# Editing a minibinder against succinate dehydrogenase

The starting design is a 76-residue helical minibinder that rests its second and third helices against succinate dehydrogenase from Jannaschia.

Target sequence, possibly one domain of the protein: MRHEILLLPLALAACDTALGTEVSRAAAKSAVNPILAARFPGLPLEPATNCVIDNATGSEIVTLAGVAATGAAPDDTTMRIVLDIVRRPATIECIAAEGLPVLLQTL

Starting design: SNNEEEDEEIIEELIETITEILKLIKKMKKNGKSKKDAEKLVKLALKAIKIAIKLAKKAGEKKAPEAVLIIIVKAL

Modelled complex:
């Protein structure tokens, strides 16, 4: 019987979701990076950006990726999204754990 | 009440931890960094941030964890 029809949509959905998430995360990083650089001078950008993306919801990542795709400078809404993620306890802990060792290498 | 006394204790612990962090940073800048001192600094920073998170939850100081992180980063 046509069980392949049900399996095929599930496989495509899983593959598209995983690939879309990875592309969206990469694009979202490019939106996050300049906001962190401007707002938190001295913060090690790579670990901080990674921490923001790791603690963002999927919806926030898609929104940030959409902003990145336009090439436009970040607006107030985008800045608020990023700052809200930064202020999450898990994000602050991540930035301290992953970012402070990087800063300490430059002492 | 108990909330006010507990909040003061949390703030005092936070200040003490930040003070210890700043003394360690000054030591490292003067004497050179060591791996042991760098590891101690990261542990103290995480402790201070966890205290600040507690303060944010209890006293509504939502920006306290961010402020602690900024203080440490600027000191380095």
């Amino acid at each position: 019987m046509r069980h392949e029809i049900l399996l095929l949509p599930l496989a495509l959905a899983a593959c598209d979701t995983a690939l879309g998430t990875e592309v969206s995360r990469a694009a979202a990083k490019s939106a996050v990076n300049p906001i962190l650089a401007a707002r938190f001078p001295g913060l090690p950008l790579e670990p901080a950006t990674n921490c923001v993306i790791d603690n963002a919801t999927g919806s926030e990542i898609v929104t940030l990726a959409g902003v990145a795709a336009t090439g436009a400078a970040p607006d107030d809404t985008t800045m608020r999204i990023v700052l809200d993620i930064v202020r999450r306890p898990a994000t602050i802990e991540c930035i301290a754990a992953e970012g402070l060792p990087v800063l300490l290498q430059t002492l | 009440s108990n909330n006010e006394e507990e909040d003061e204790e949390i703030i005092e612990e936070l200040i003490e931890t930040i003070t210890e962090i700043l003394k360690l940073i000054k030591k490292m800048k003067k004497n050179g960094k060591s791996k042991k001192d760098a590891e101690k600094l990261v542990k103290l920073a995480l402790k201070a941030i966890k205290i600040a998170i507690k303060l944010a939850k209890k006293a509504g100081e939502k920006k306290a964890p961010e402020a602690v992180l900024i203080i440490i980063v600027k000191a380095l």

Binder helix 2 lies along target P89, I92, E93, P101 and L104. Helix 3 runs from target R87 across a largely nonpolar surface that includes F40, L43, L100 and L103. All structures and binding effects here are model predictions, and experiments might show something different. Each round is compared with the parent sequence, the best design up to that point.

## Round 1

Where is K63G+E66K predicted to land relative to the parent sequence?

Result: Far below it. In the parent, both helix 3 residues touch target R87: K63 brings a like charge close, while E66 forms a salt bridge and also meets target F40. The variant cannot be placed reliably. Charge repulsion and a helix loosened by glycine are both plausible causes, but this round cannot separate them.

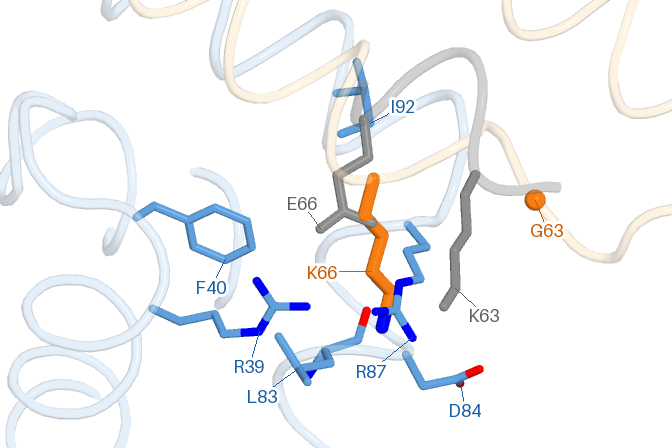
K63G+E66K is laid onto the parent's pose near target R39, F40 and R87, with old side chains gray, new ones orange and target residues blue. These views use one predicted model apiece and draw its polar contacts as dashes; the text follows the consensus of the predictions, so the two can differ.

## Round 2

Does K63D tend to improve or spoil predicted binding?

Result: It tends to improve it, and the edit is carried forward. Aspartate forms a salt bridge with target R87, where lysine set one positive charge against another. Binder E66 loses its own bridge to that arginine, but turning repulsion into attraction appears to outweigh the loss.

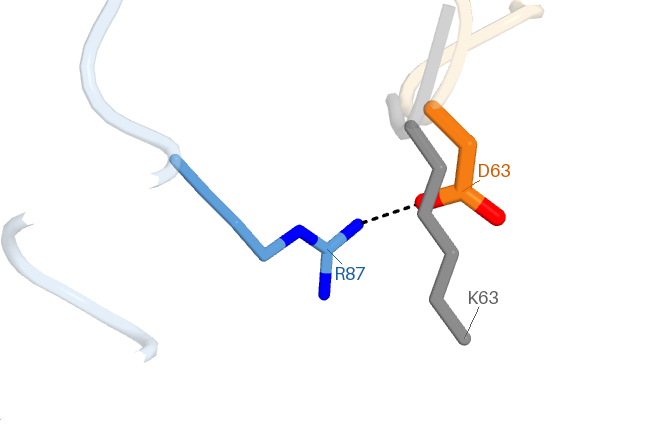
K63D is shown beside target R87.

## Round 3

What is the impact of I49T on modelled binding strength?

Result: It decreases sharply. Binder I49, in helix 2, rests against target I92, and with threonine there is no dependable pose. A smaller, more polar side chain probably covers that hydrophobic residue poorly.

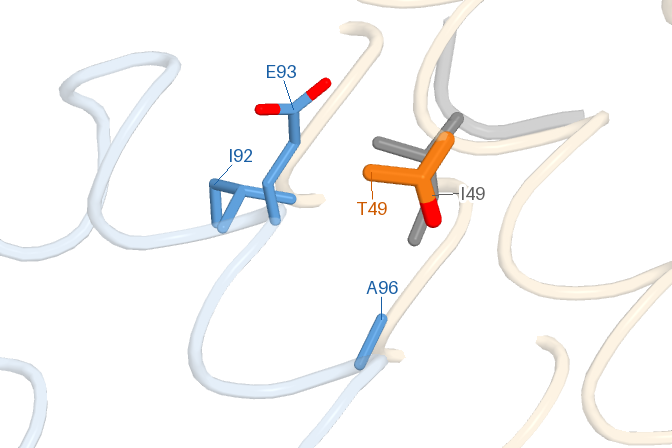
I49T is shown with target I92, E93 and A96.

## Round 4

Does V73K give better predicted affinity than the parent sequence has?

Result: No, far poorer. Binder V73, in helix 3, touches target L103, whereas the lysine variant finds no convincing placement. The likely cost is pushing a charge into nonpolar surroundings.

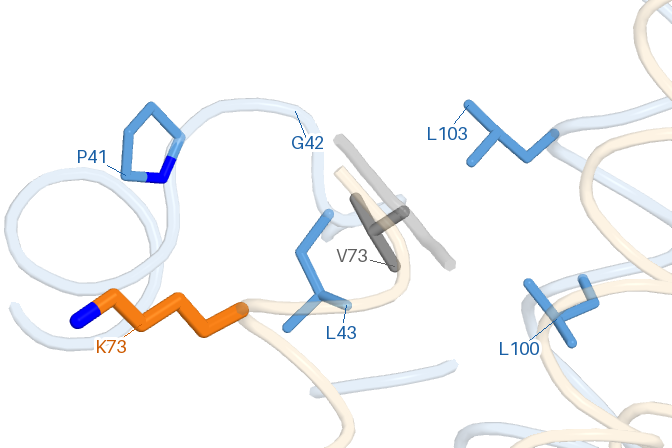
V73K is laid onto the parent's pose near target L43, L100 and L103.

## Round 5

In which direction does V73F push computed binding?

Result: Downward. Phenylalanine is hydrophobic, like the valine that meets target L103, yet the binder's position becomes uncertain. This suggests that shape matters too, and that a rigid ring is too bulky here.

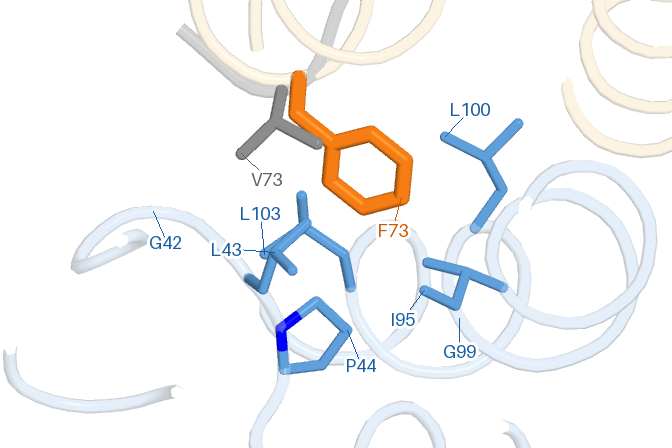
V73F is shown among target G42, L43, L100 and L103.

## Round 6

Is L76W expected to improve binding, or is it a liability?

Result: It's a predicted liability. L76, the binder's last residue, lies just beyond helix 3 against target L103 and L104. Tryptophan may fit less neatly beside those leucines, though there is no trustworthy pose to confirm it.

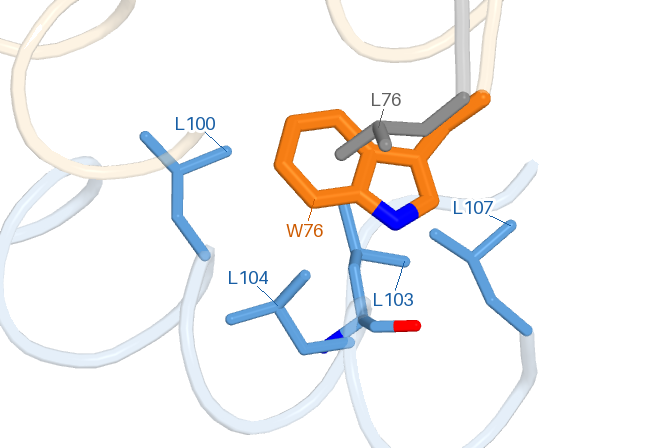
L76W is shown with target L103, L104 and L107.

## Round 7

Where does V73I land in the predictions, relative to the parent sequence?

Result: Far above it, and the edit is kept. Valine touches target L103, while isoleucine reaches target F40 and L43. Binder L69 gains target F40 and L100, and binder E66 gains target V86, although binder K33 loses a hydrogen bond to the target's Q105 backbone. One extra carbon seems to seat much of helix 3 more snugly.

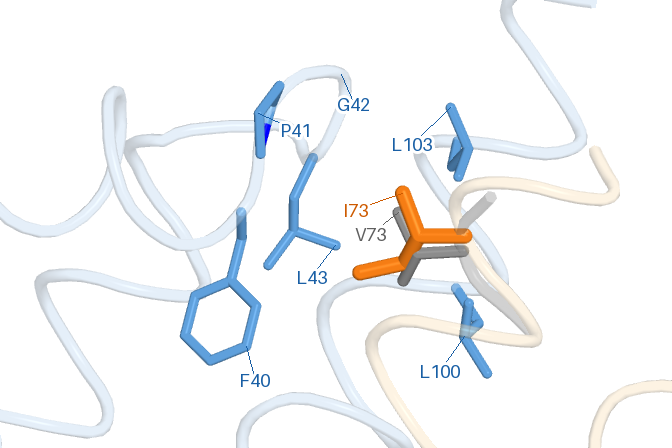
V73I is shown with target F40, L43 and L103.

## Round 8

Is E66K predicted to improve binding or spoil it?

Result: To spoil it badly. Binder E66 now forms a salt bridge with target R39 and touches target F40, V86 and I92. Lysine leaves the complex without a reliable arrangement, plausibly because it faces the target's arginines with a charge they repel.

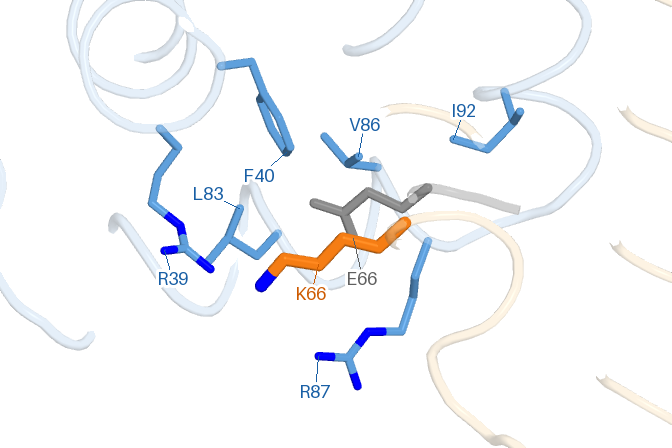
E66K is shown with target R39, F40, V86 and R87.

## Round 9

What does L46Y do to computed binding strength?

Result: It decreases greatly. Binder L46, in helix 2, sits against target A96 and A97. Such small residues let a helix approach closely, perhaps leaving no room for tyrosine's ring and hydroxyl, but the variant's placement is too uncertain to tell.

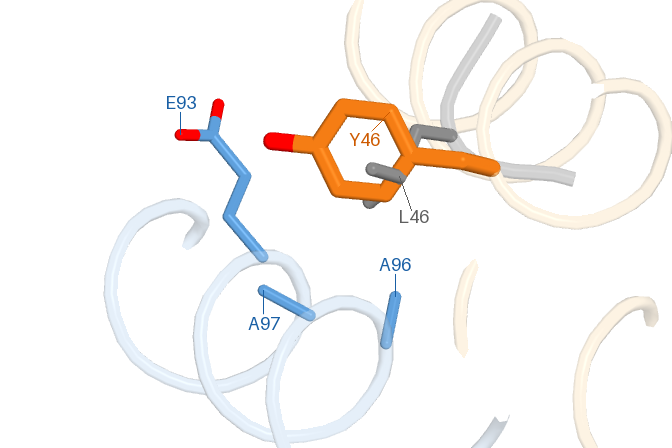
L46Y is shown with target E93, A96 and A97.

## Round 10

Does P65V+I70W give better modelled affinity than the parent sequence has?

Result: No, far poorer. In helix 3, V65 keeps proline's contact with target I92 and adds target P89, while W70 meets target F40 as isoleucine does. However, binder E66 loses its bridge to target R39 and its contact with V86, and binder L69 leaves target F40. The pair appears to disturb its neighbours, and neither edit can be blamed alone.

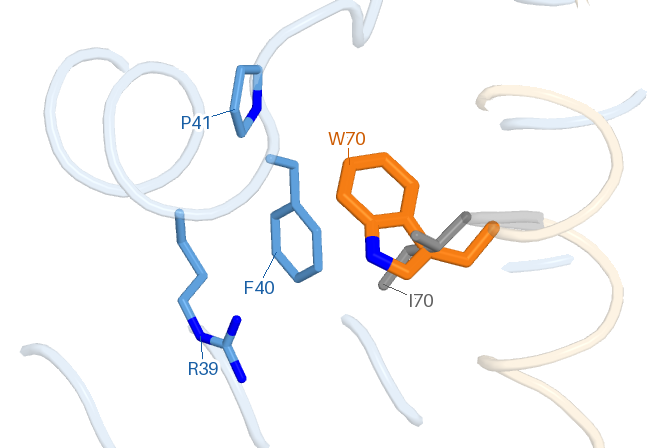
The I70W edit is shown with target R39, F40 and P41.

## Round 11

Which way does K50M push predicted binding?

Result: Steeply downward. Binder K50, in helix 2, lies against target E93, and the methionine variant has no well-defined pose. Although the parent shows no salt bridge here, a positive side chain may suit that acidic neighbour better than a neutral one.

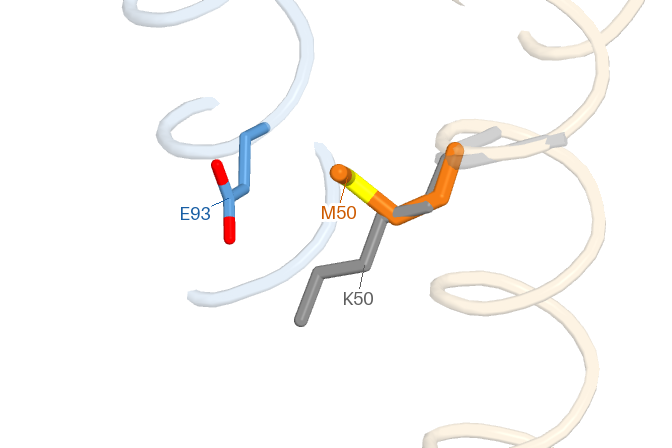
K50M is shown beside target E93.

## Round 12

Does E66Q improve modelled binding, or is it a liability?

Result: It's a liability. Glutamine keeps the contact with target I92 but gives up target F40, V86 and the salt bridge to R39. Binder L46 and L69 also lose contacts, while binder K33 regains its hydrogen bond to target Q105. Since glutamine is about the size of glutamate, the missing charge is the likely cause.

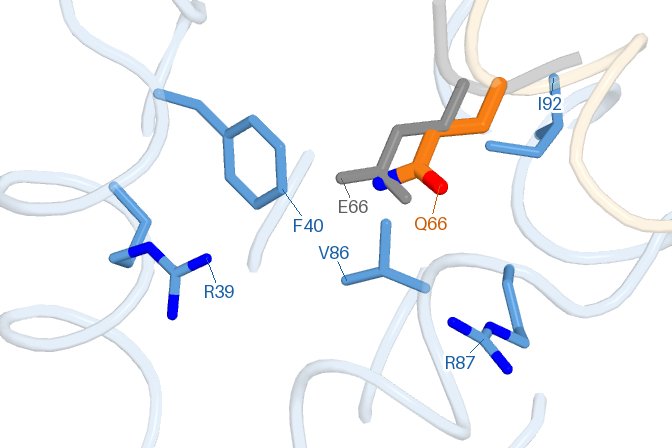
E66Q is shown with target R39, F40, V86 and I92.

## Round 13

Where is I70L+I73V expected to land against the parent sequence?

Result: Far below it. Binder L70 still meets target F40, but position 73 leaves that ring, keeping target L43 and adding G42 and L103. Binder E66 loses target R39 and V86, and binder L69 loses target F40. Undoing the edit from round 7 probably contributes, while the effect of I70L alone is unknown.

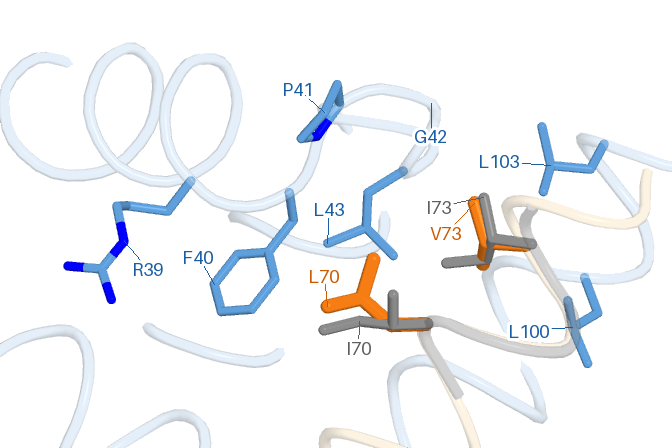
I70L+I73V is shown with target F40, G42, L43 and L103.

## Round 14

Does E66R tend to help or harm computed binding?

Result: It harms it severely. Arginine replaces the glutamate that pairs with target R39, and no credible binding arrangement emerges. As with lysine, a positive charge seems poorly suited to this basic patch.

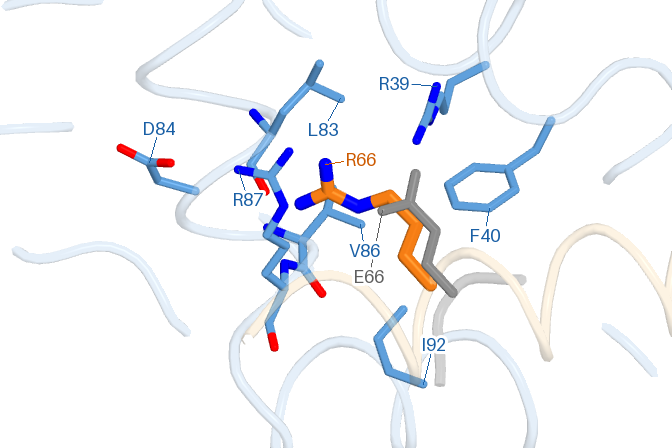
E66R is laid onto the parent's pose near target R39, F40 and R87.

## Round 15

How does A38Q+V42I affect predicted binding strength?

Result: It increases, and both helix 2 edits are carried forward. Binder A38 only grazes target L104, whereas glutamine rests against it. Binder I42 keeps valine's contact with target P101 and also reaches L104. Fuller coverage of that leucine may explain the gain, even as binder I49 loses target I92, but neither edit is tested alone.

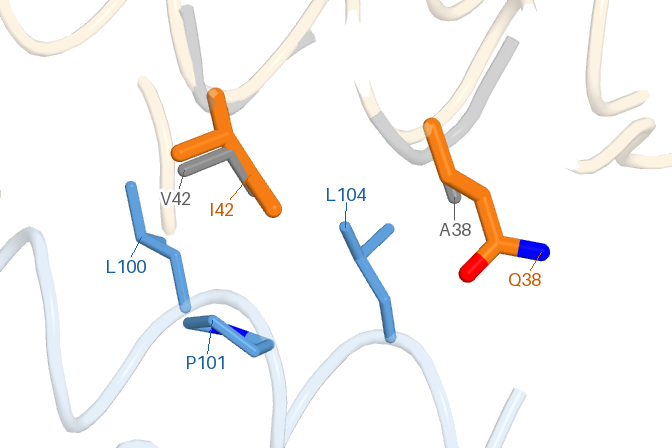
A38Q+V42I is shown with target L100, P101 and L104.

## Round 16

Does I70W+I73W give better expected affinity than the parent sequence has?

Result: No, far poorer. Binder W70 stays on target F40. Binder W73 keeps target L43 and L103 but trades F40 and G42 for P44, G99 and L100. Other contacts rearrange, with binder K50 leaving target E93 and binder E66 leaving target V86. Together, the large rings may wedge the binder into a less favorable position.

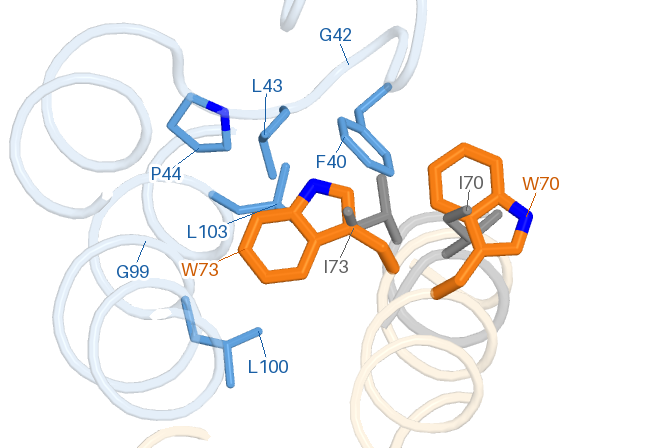
I70W+I73W is shown with target F40, L43, P44 and L103.

## Round 17

In which direction does D63L move modelled binding?

Result: Sharply downward. Aspartate forms a salt bridge with target R87, while leucine makes no lasting contact with the target. Binder E66 also loses its bridge to target R39 and its contact with V86. The aspartate probably helps anchor this end of helix 3.

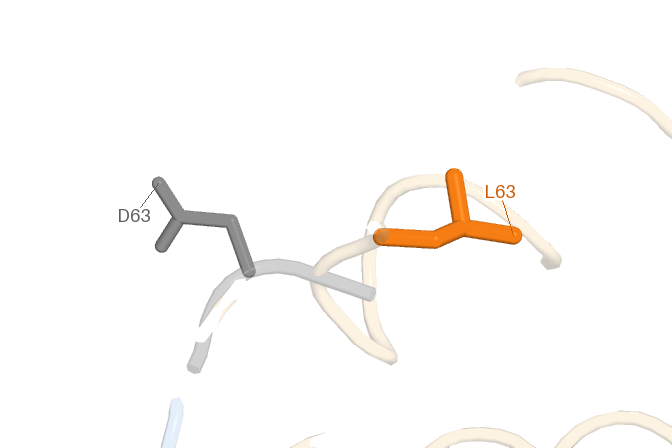
D63L is shown with the parent laid onto the new pose, and no target residue is near enough to draw.

## Round 18

Is K50T predicted to be an improvement or a liability?

Result: A serious liability. Lysine lies along target E93, which the shorter threonine scarcely reaches, and binder I73 loses target G42. Since the longer methionine also fares poorly, this position may need both reach and positive charge.

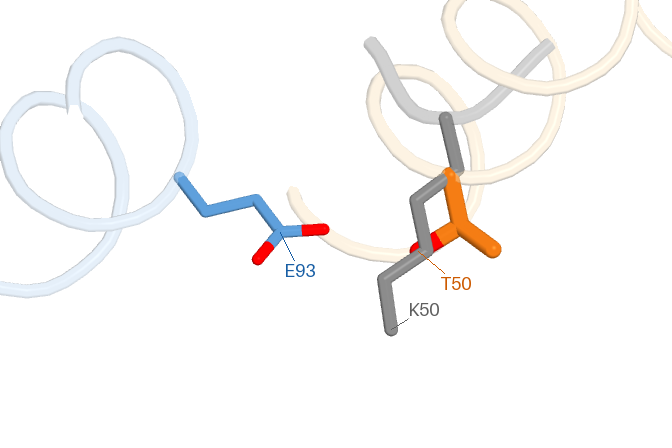
K50T is shown beside target E93.

## Round 19

Where do the predictions put E66G relative to the parent sequence?

Result: Far below it. Binder E66 now bridges both target R39 and R87 and touches V86, whereas glycine only brushes target I92. Binder L69 shifts from target F40 and L100 to I92. Losing the charge pairs is the likely cause, and glycine may also weaken the helix.

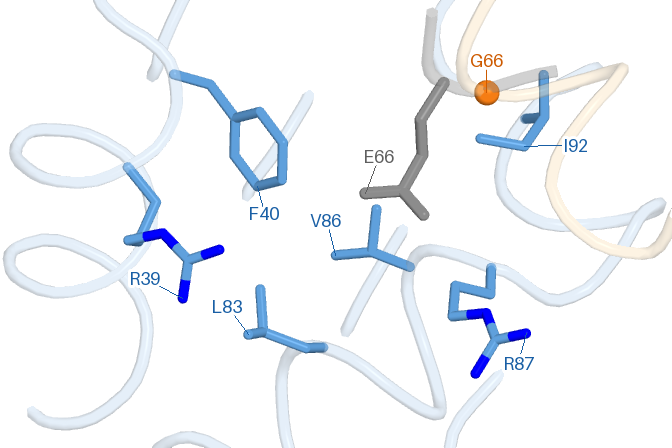
E66G is shown with target R39, V86, R87 and I92.

## The final design

The best design carries A38Q+V42I+K63D+V73I. It is predicted to bind far better than the start, and its interface is modelled with confidence.

Final sequence: SNNEEEDEEIIEELIETITEILKLIKKMKKNGKSKKDQEKLIKLALKAIKIAIKLAKKAGEKDAPEAVLIIIIKAL

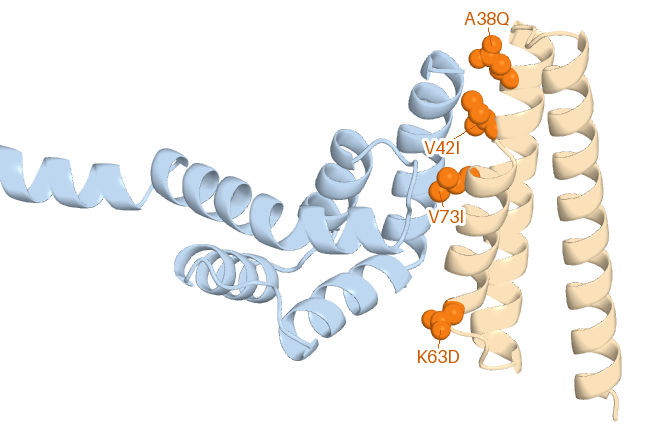
The whole final complex shows the target in pale blue and the binder in pale orange, with side chains that differ from the start as orange spheres.

## What does this target want from a binder?

The predictions favor acidic residues at binder positions 63 and 66, facing target R87 and R39, and lysine at 50 beside target E93. Around the target's F40, L43 and L100, they favor aliphatic side chains: binder L69, I70 and especially I73, where valine appears too small and aromatic rings too large. Binder L46 and L76 extend this nonpolar face, I49 is preferred to threonine, and Q38 with I42 is favored as a pair over target L104.

The predictions argue against removing or reversing those charges, placing lysine at 73, or putting bulky aromatics at 46, 73 or 76. They favor matched charges and modest increases in size along the hydrophobic surface.